Researcher: The target is the molybdopterin synthase sulfur carrier subunit from Marinomonas: MAKIKVVYFASIKEMLGKDSEVIELDASLSVSDLKERLASQYAQPELASSKTKAAIDQEFARDGDIIDPLSVTEVAFFPPVTGG

The starting antibody Fv, numbered sequentially along each of its heavy (HC) and light (LC) chains, is: VH: EVQLQQSGPELVKPGASVKISCKASGYSFTSFAMHWVKQSHGKSLEWVGYTFLLAGYSGYNQKFKSKATLTLDNSSRTAYMELRSLTSEDSAVYYCVRRKRTSGGKTTFYWGQGTTLTVSS VL: DIKMTQSPSSMYASLGERVTITCKASQGIDNVLSWFQQKPGKSPKTLIYRASNLNDGVPSRFSGSGSGQDYSLTISSLEYEDMGIYYCLQNSNDPYTFGAGTKLELK

Backbone model:
């Protein structure tokens, strides 16, 4: 099916011990679904938290946003940015 | 609509540094990565790198890692590329480029108008 | 780095002609390839993303195809405004890499 690159930044990268990986998707899923899949895979429940932020193709994405493997190439996960 | 407005042309001497700016219109400047591309003599395009403020990260093409520094200033909604130790090989048009998801889950690229850099003794 | 070999480097074509431009990647890129058109004095404009998806506002005479390492951009019936330089880009792997471009001129 389609390969999607998953990229990890900052504390998420440190938590998982890797910068990125390639996953295969044969159907669309939400950002929250992907978080839960990875949280289970790595035994890291913090990945499924709403505090874990995501981007689809380098644009901010909400938990309900859909990852369509036929058009999406990259998903990133990162912690909240501290700011004012 | 997204618009990217780059700083004007630069004429500089070898060995100097230059800082090219790219101002983004719109409310969501921090929501996406800003990419930079070099076009040499109206021909080949080379990806320089990107800055993604929301993730707190910049990525570089290794070829440009010692040449370019990419930064963002959220308060002015401006991305910067500083090029240092300039030589004639750095003479090019430089573009800022944004990836954006459109309706239907499509992804496209929006390009700034370009900044011409001429390095001349 | 993934090398993108784009062919031809330039070509002349007549109005109404079918035109095909190719890009070959040095390794598989899983259809993560875009096509751009650049007119003189202008910045590039996206035609195709993810190998075959037509960008909004791009005429339907443009199409993209391919898989693995081999990709093509086709213009089914050339129009005057299609003159310019065409580039492919792979963004499957960092660094993103472009083809060398194809200059399309009216015969």

Modeller: All structures and binding effects here are a model's predictions, not measurements.

Researcher: What do HC K100Y and HC T107R do?

Modeller: Computed binding goes down. In the parent, HC Thr107 hydrogen-bonds to and rests against target Asp57, while HC Lys100 only grazes target Glu59. Arginine may be too long to replace threonine there, but the mutant has no reliable pose, so its contacts are unknown.

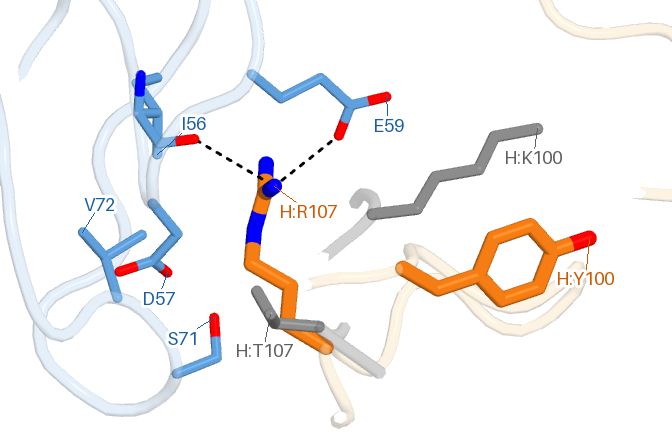
HC T107R and HC K100Y, with old side chains in gray, new ones in orange, and target residues including Asp57 and Glu59 in blue. Dashes in these pictures mark polar contacts in a single prediction; the text counts only contacts that most of the models share.

Researcher: And HC S31T, HC R98Y and LC D94L?

Modeller: This mutant is a poorer predicted binder, with an uncertain pose. Tyrosine cannot keep the salt bridge from HC Arg98 to target Glu59, a plausible cost. HC Ser31 bonds to target Phe60 through its backbone, and LC Asp94 has no steady contact to lose.

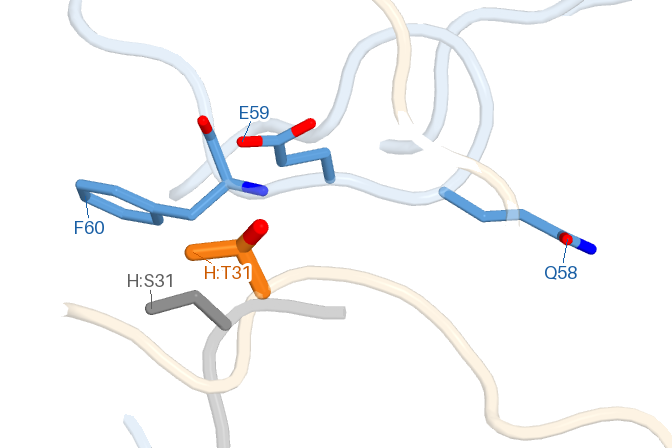
HC S31T, overlaid on the parent's pose, near target Gln58, Glu59 and Phe60.

Researcher: What about HC Y50R with LC S92P?

Modeller: The predicted effect is negative. HC Tyr50 only brushes target Phe9 and Gln58, as LC Ser92 does target Lys5. Such light contacts don't explain the result, and the mutant cannot be placed reliably.

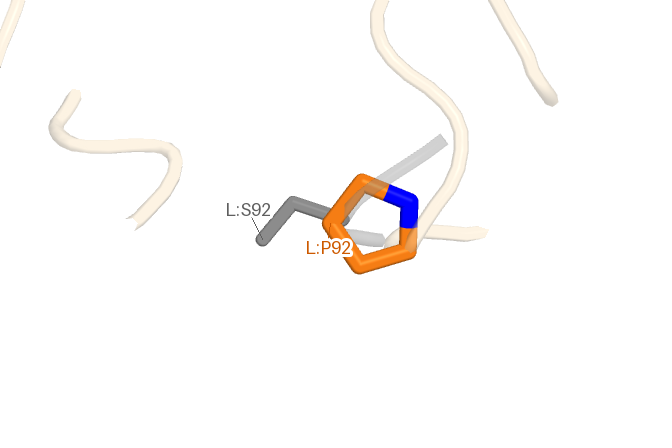
LC S92P, with no target residue close enough to draw.

Researcher: How does HC R99W with LC D30E fare?

Modeller: It is predicted to diminish binding. HC Arg99 forms a salt bridge with target Asp57 and a hydrogen bond to target Thr73, while LC Asp30 lies against target Lys3. Bulky tryptophan may fit that polar spot badly, though the new contacts are unresolved.

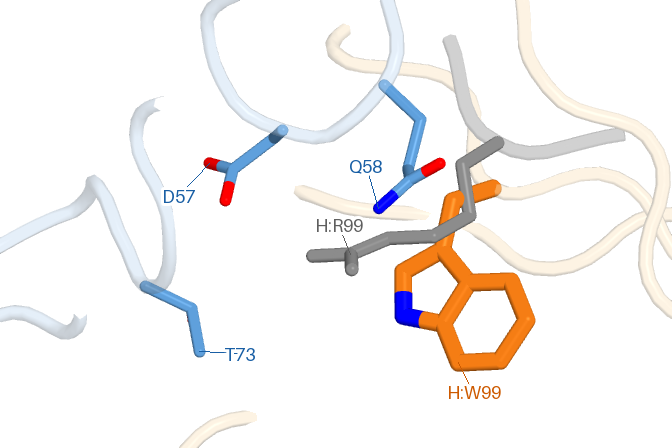
HC R99W beside target Asp57, Gln58 and Thr73.

Researcher: And HC L54A with HC R99I?

Modeller: Computed binding falls, leaving no dependable pose. HC Leu54 sits against target Phe60 and Phe78, and alanine would cover less of those rings. Isoleucine also lacks the polar groups of HC Arg99, so either edit could be responsible.

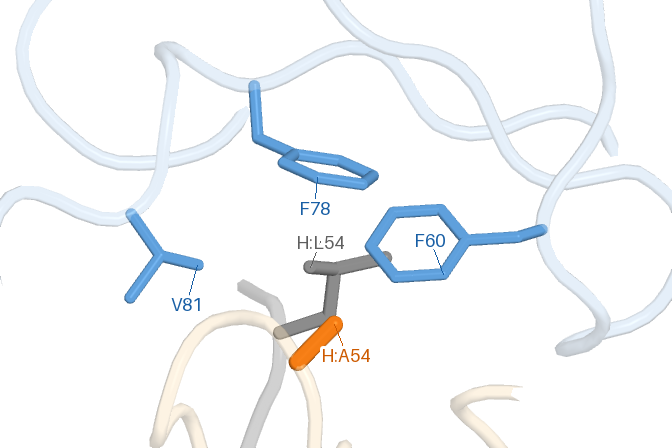
HC L54A beside target Phe60, Phe78 and Val81.

Researcher: What happens with HC R99S and LC R50D?

Modeller: The result is a poorer predicted binder. LC Arg50 hydrogen-bonds to the backbone of target Pro69 and lies along target Ser71 and Thr73. Aspartate has neither that reach nor a side-chain donor, and serine cannot form the salt bridge to target Asp57. The new arrangement is unclear.

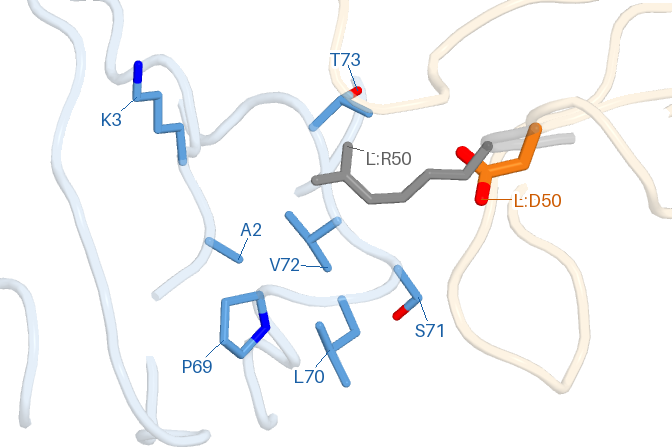
LC R50D near target Pro69, Ser71 and Thr73.

Researcher: How about HC R101K and HC G105Y?

Modeller: Their predicted effect is negative, and the pose is uncertain. HC Arg101 hydrogen-bonds to target Ile56 and Glu59 and pairs with target Asp65, while the HC Gly105 backbone bonds to target Ser71. Lysine may not sustain that network, and tyrosine may strain the loop.

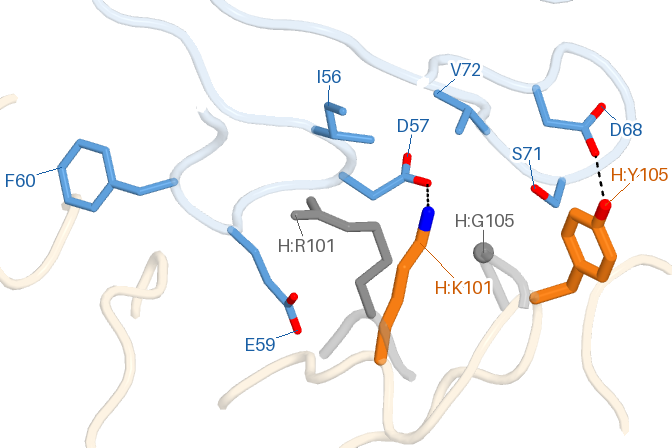
HC R101K and HC G105Y near target Ile56, Glu59 and Ser71.

Researcher: What of HC T107L, LC N53G and LC Y96S?

Modeller: Computed binding goes down. Leucine lacks the hydroxyl that HC Thr107 offers target Asp57. That seems the likeliest cost, since LC Asn53 only skims target Leu70, and LC Tyr96 target Gln58 and Glu74, but no trustworthy pose confirms it.

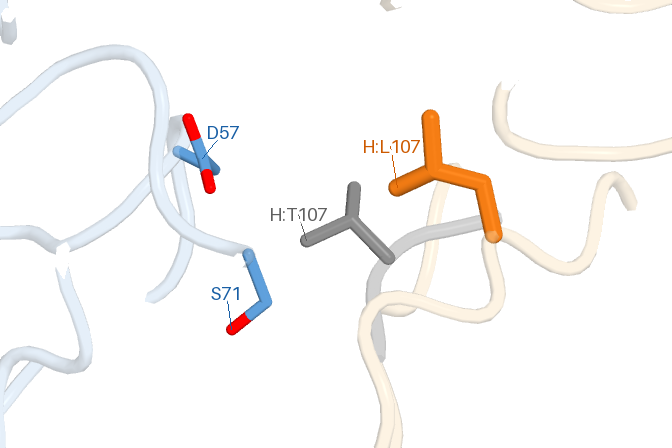
HC T107L beside target Asp57 and Ser71.

Researcher: And HC G105D with LC D94E?

Modeller: They are predicted to diminish binding, with no settled pose. The backbone bond from HC Gly105 to target Ser71 may depend on glycine's flexibility. LC Asp94 has no stable partner, though its edit could still contribute.

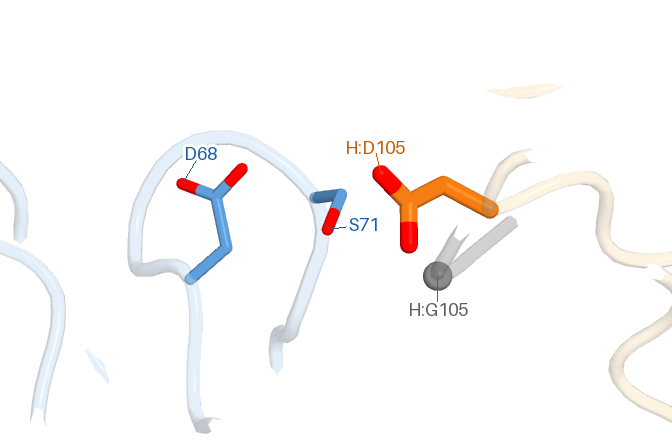
HC G105D near target Asp68 and Ser71.

Researcher: How does HC Y57L with HC R101F compare?

Modeller: It is a poorer predicted binder. Phenylalanine cannot make the side-chain bonds that tie HC Arg101 to target Ile56 and Asp65, and leucine removes the ring that HC Tyr57 lays against target Phe9. Either could matter, as the mutant's placement is doubtful.

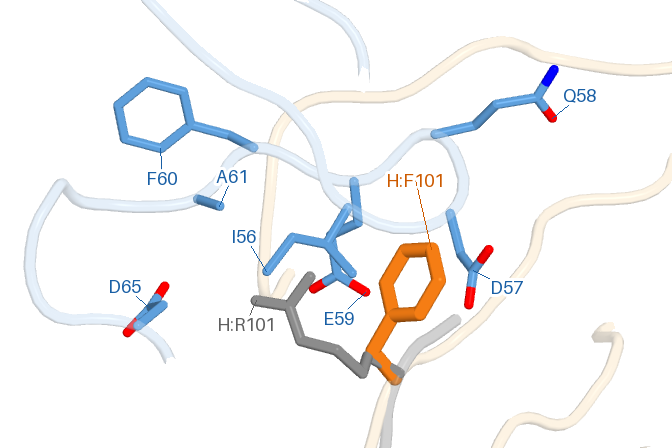
HC R101F, overlaid on the parent's pose, near target Ile56, Glu59 and Asp65.

Researcher: What do HC S31D and LC D30Y do?

Modeller: Computed binding goes up, and this mutant becomes the parent. HC Asp31 keeps the backbone bond to target Phe60 and now also presses against it. LC Tyr30 retains contact with target Lys3 and reaches target Val22, probably because its ring offers more surface. LC Ser92 also gains a backbone hydrogen bond to target Lys5.

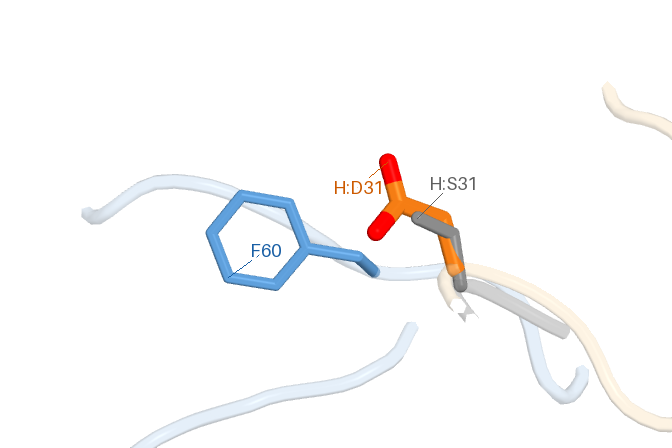
HC S31D beside target Phe60.

Researcher: What about HC L54Q, HC R99K and LC Y49E?

Modeller: The predicted effect is strongly negative. Glutamine would put a polar group where HC Leu54 meets target Phe60 and Phe78. Lysine keeps the charge of HC Arg99 but perhaps not its fit against target Asp57, and glutamate removes the framework ring of LC Tyr49 from target Ser71. With three edits and no reliable pose, the cause stays open.

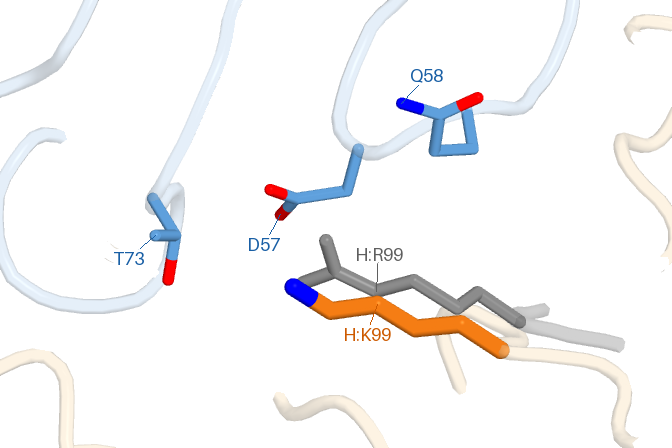
HC R99K beside target Asp57, Gln58 and Thr73.

Researcher: And HC L54I, HC Y57H and LC S92L?

Modeller: This mutant is a better predicted binder and the new parent. HC Ile54 still covers target Phe60 and Phe78, and HC His57 keeps a ring on target Phe9. LC Leu92 retains the backbone bond to target Lys5 and now lies against it, while LC Asn93 adds a hydrogen bond there. That fuller hold on the lysine may explain the gain, though no edit is isolated.

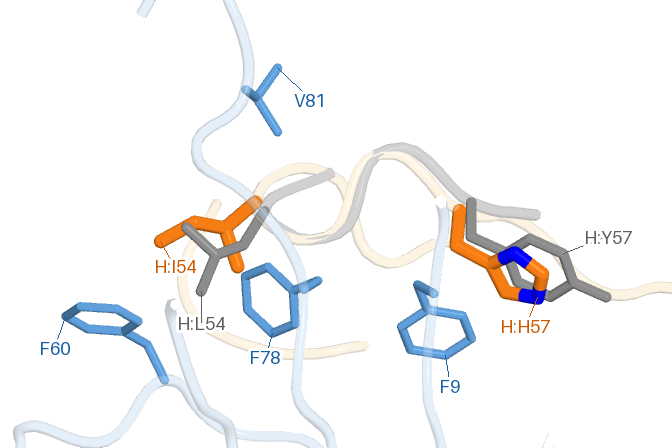
HC L54I and HC Y57H near target Phe9, Phe60 and Phe78.

Researcher: What happens with HC F32H and HC R99P?

Modeller: The pair is predicted to boost binding and is carried forward. HC His32 rests on target Glu59 as phenylalanine does, and adds a hydrogen bond. Proline gives up arginine's bonds to target Asp57 and Thr73, but LC Tyr49 now hydrogen-bonds to both, perhaps because the reshaped loop makes room. The gain comes even though HC Arg98 loses its salt bridge and HC Arg101 its bonds to the target backbone.

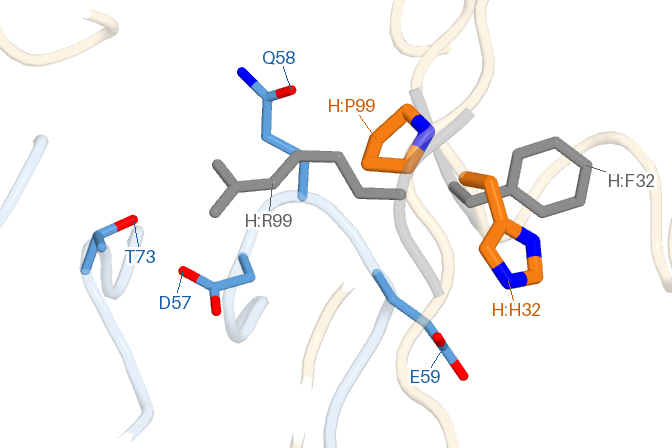
HC R99P and HC F32H near target Asp57, Glu59 and Thr73.

Researcher: How about HC G56A with LC D94R?

Modeller: The predicted effect is positive, so both join the parent. LC Arg94 forms a salt bridge with target Glu74, where aspartate has no partner, suggesting that length and positive charge suit this spot. HC Ala56, like glycine, only grazes target Val81, but its share cannot be separated.

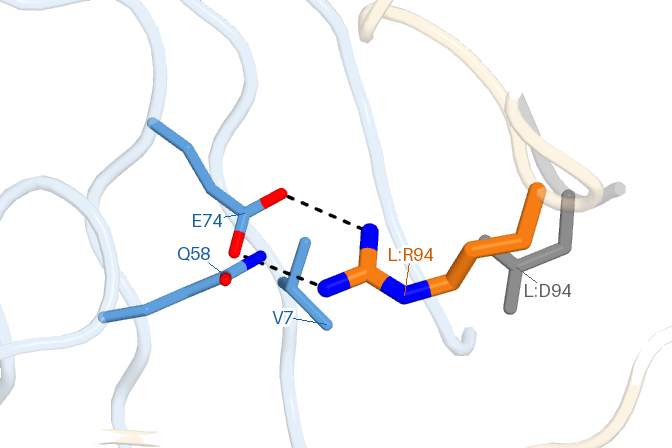
LC D94R near target Val7, Gln58 and Glu74.

Researcher: And HC R101K with LC A51T?

Modeller: Computed binding drops. Lysine gains a salt bridge with target Glu59 but loses arginine's snug contact with target Ile56 and Glu59. Hydrogen bonds from HC Thr107 to target Asp57 and from LC Asn53 to target Leu70 also vanish. LC position 51 has no lasting contact either way, so charge alone seems insufficient at HC position 101.

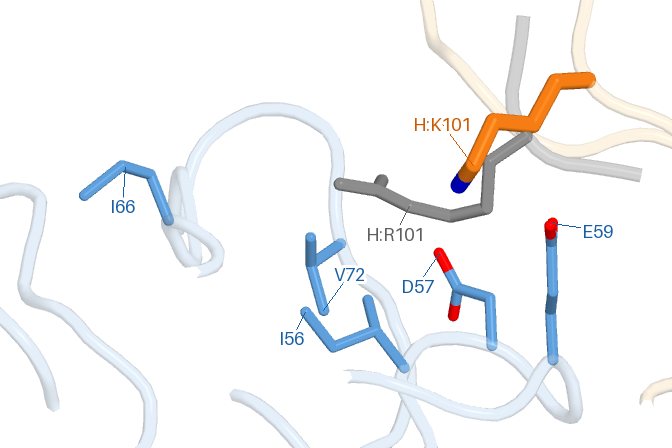
HC R101K near target Ile56, Asp57 and Glu59.

Researcher: What do HC I54L, HC S58A and LC Y30D do?

Modeller: They give a much poorer predicted binder. LC Asp30 forms a salt bridge with target Lys3 but no longer reaches target Val22, hinting that tyrosine's surface is worth more than the charge pair. HC Leu54 meets the same rings as isoleucine, and HC position 58 has no steady contact. These changes don't fully explain so large a drop.

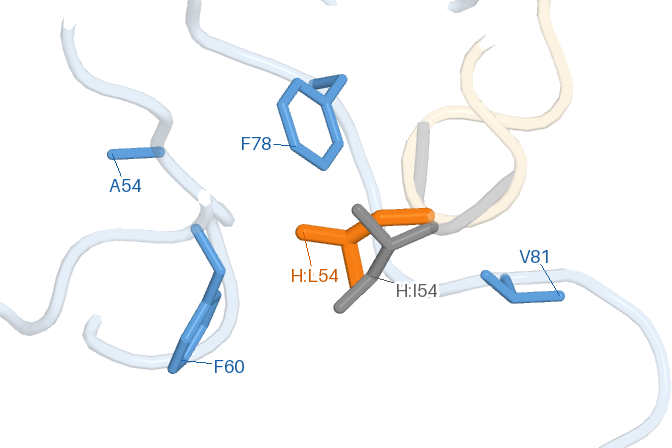
HC I54L beside target Phe60, Phe78 and Val81.

Researcher: Which design is best overall?

Modeller: The current parent, a far better predicted binder than the start, with a confidently modelled interface. It carries HC S31D, F32H, L54I, G56A, Y57H and R99P, and LC D30Y, S92L and D94R: VH: EVQLQQSGPELVKPGASVKISCKASGYSFTDHAMHWVKQSHGKSLEWVGYTFLIAAHSGYNQKFKSKATLTLDNSSRTAYMELRSLTSEDSAVYYCVRPKRTSGGKTTFYWGQGTTLTVSS VL: DIKMTQSPSSMYASLGERVTITCKASQGIYNVLSWFQQKPGKSPKTLIYRASNLNDGVPSRFSGSGSGQDYSLTISSLEYEDMGIYYCLQNLNRPYTFGAGTKLELK

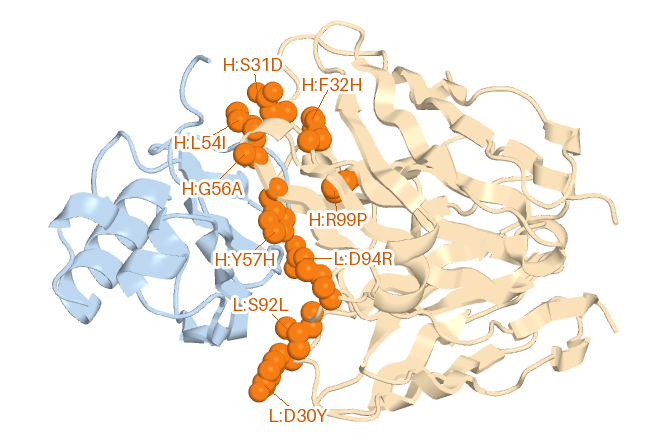
The final complex, with the target in pale blue, the binder in pale orange, and side chains that differ from the start as orange spheres.

Researcher: What does this target want from a binder?

Modeller: The predictions favor hydrogen bonds along the target loop from Asp57 to Phe60, supplied by the backbones of HC Asp31 and Ala33, by HC His32, His35 and Thr107, and by LC Tyr49 and Tyr96. Target Phe9, Phe60 and Phe78 suit nonpolar or ring side chains, as at HC Ile54, Ala55 and His57. LC Tyr30 and Leu92 offer broad surfaces to target Lys3 and Lys5. Arginine is favored at HC position 101 against target Ile56, at LC position 50 for the target backbone, and at LC position 94 for target Glu74.

Because every mutant combines edits, the cautions are tentative. The predictions disfavor small or polar residues at HC position 54, acidic ones at LC positions 30, 49 and 50, and replacing HC Arg101, Gly105 or Thr107. Losing HC Arg99 is tolerated only in the proline mutant, where LC Tyr49 takes over its partners.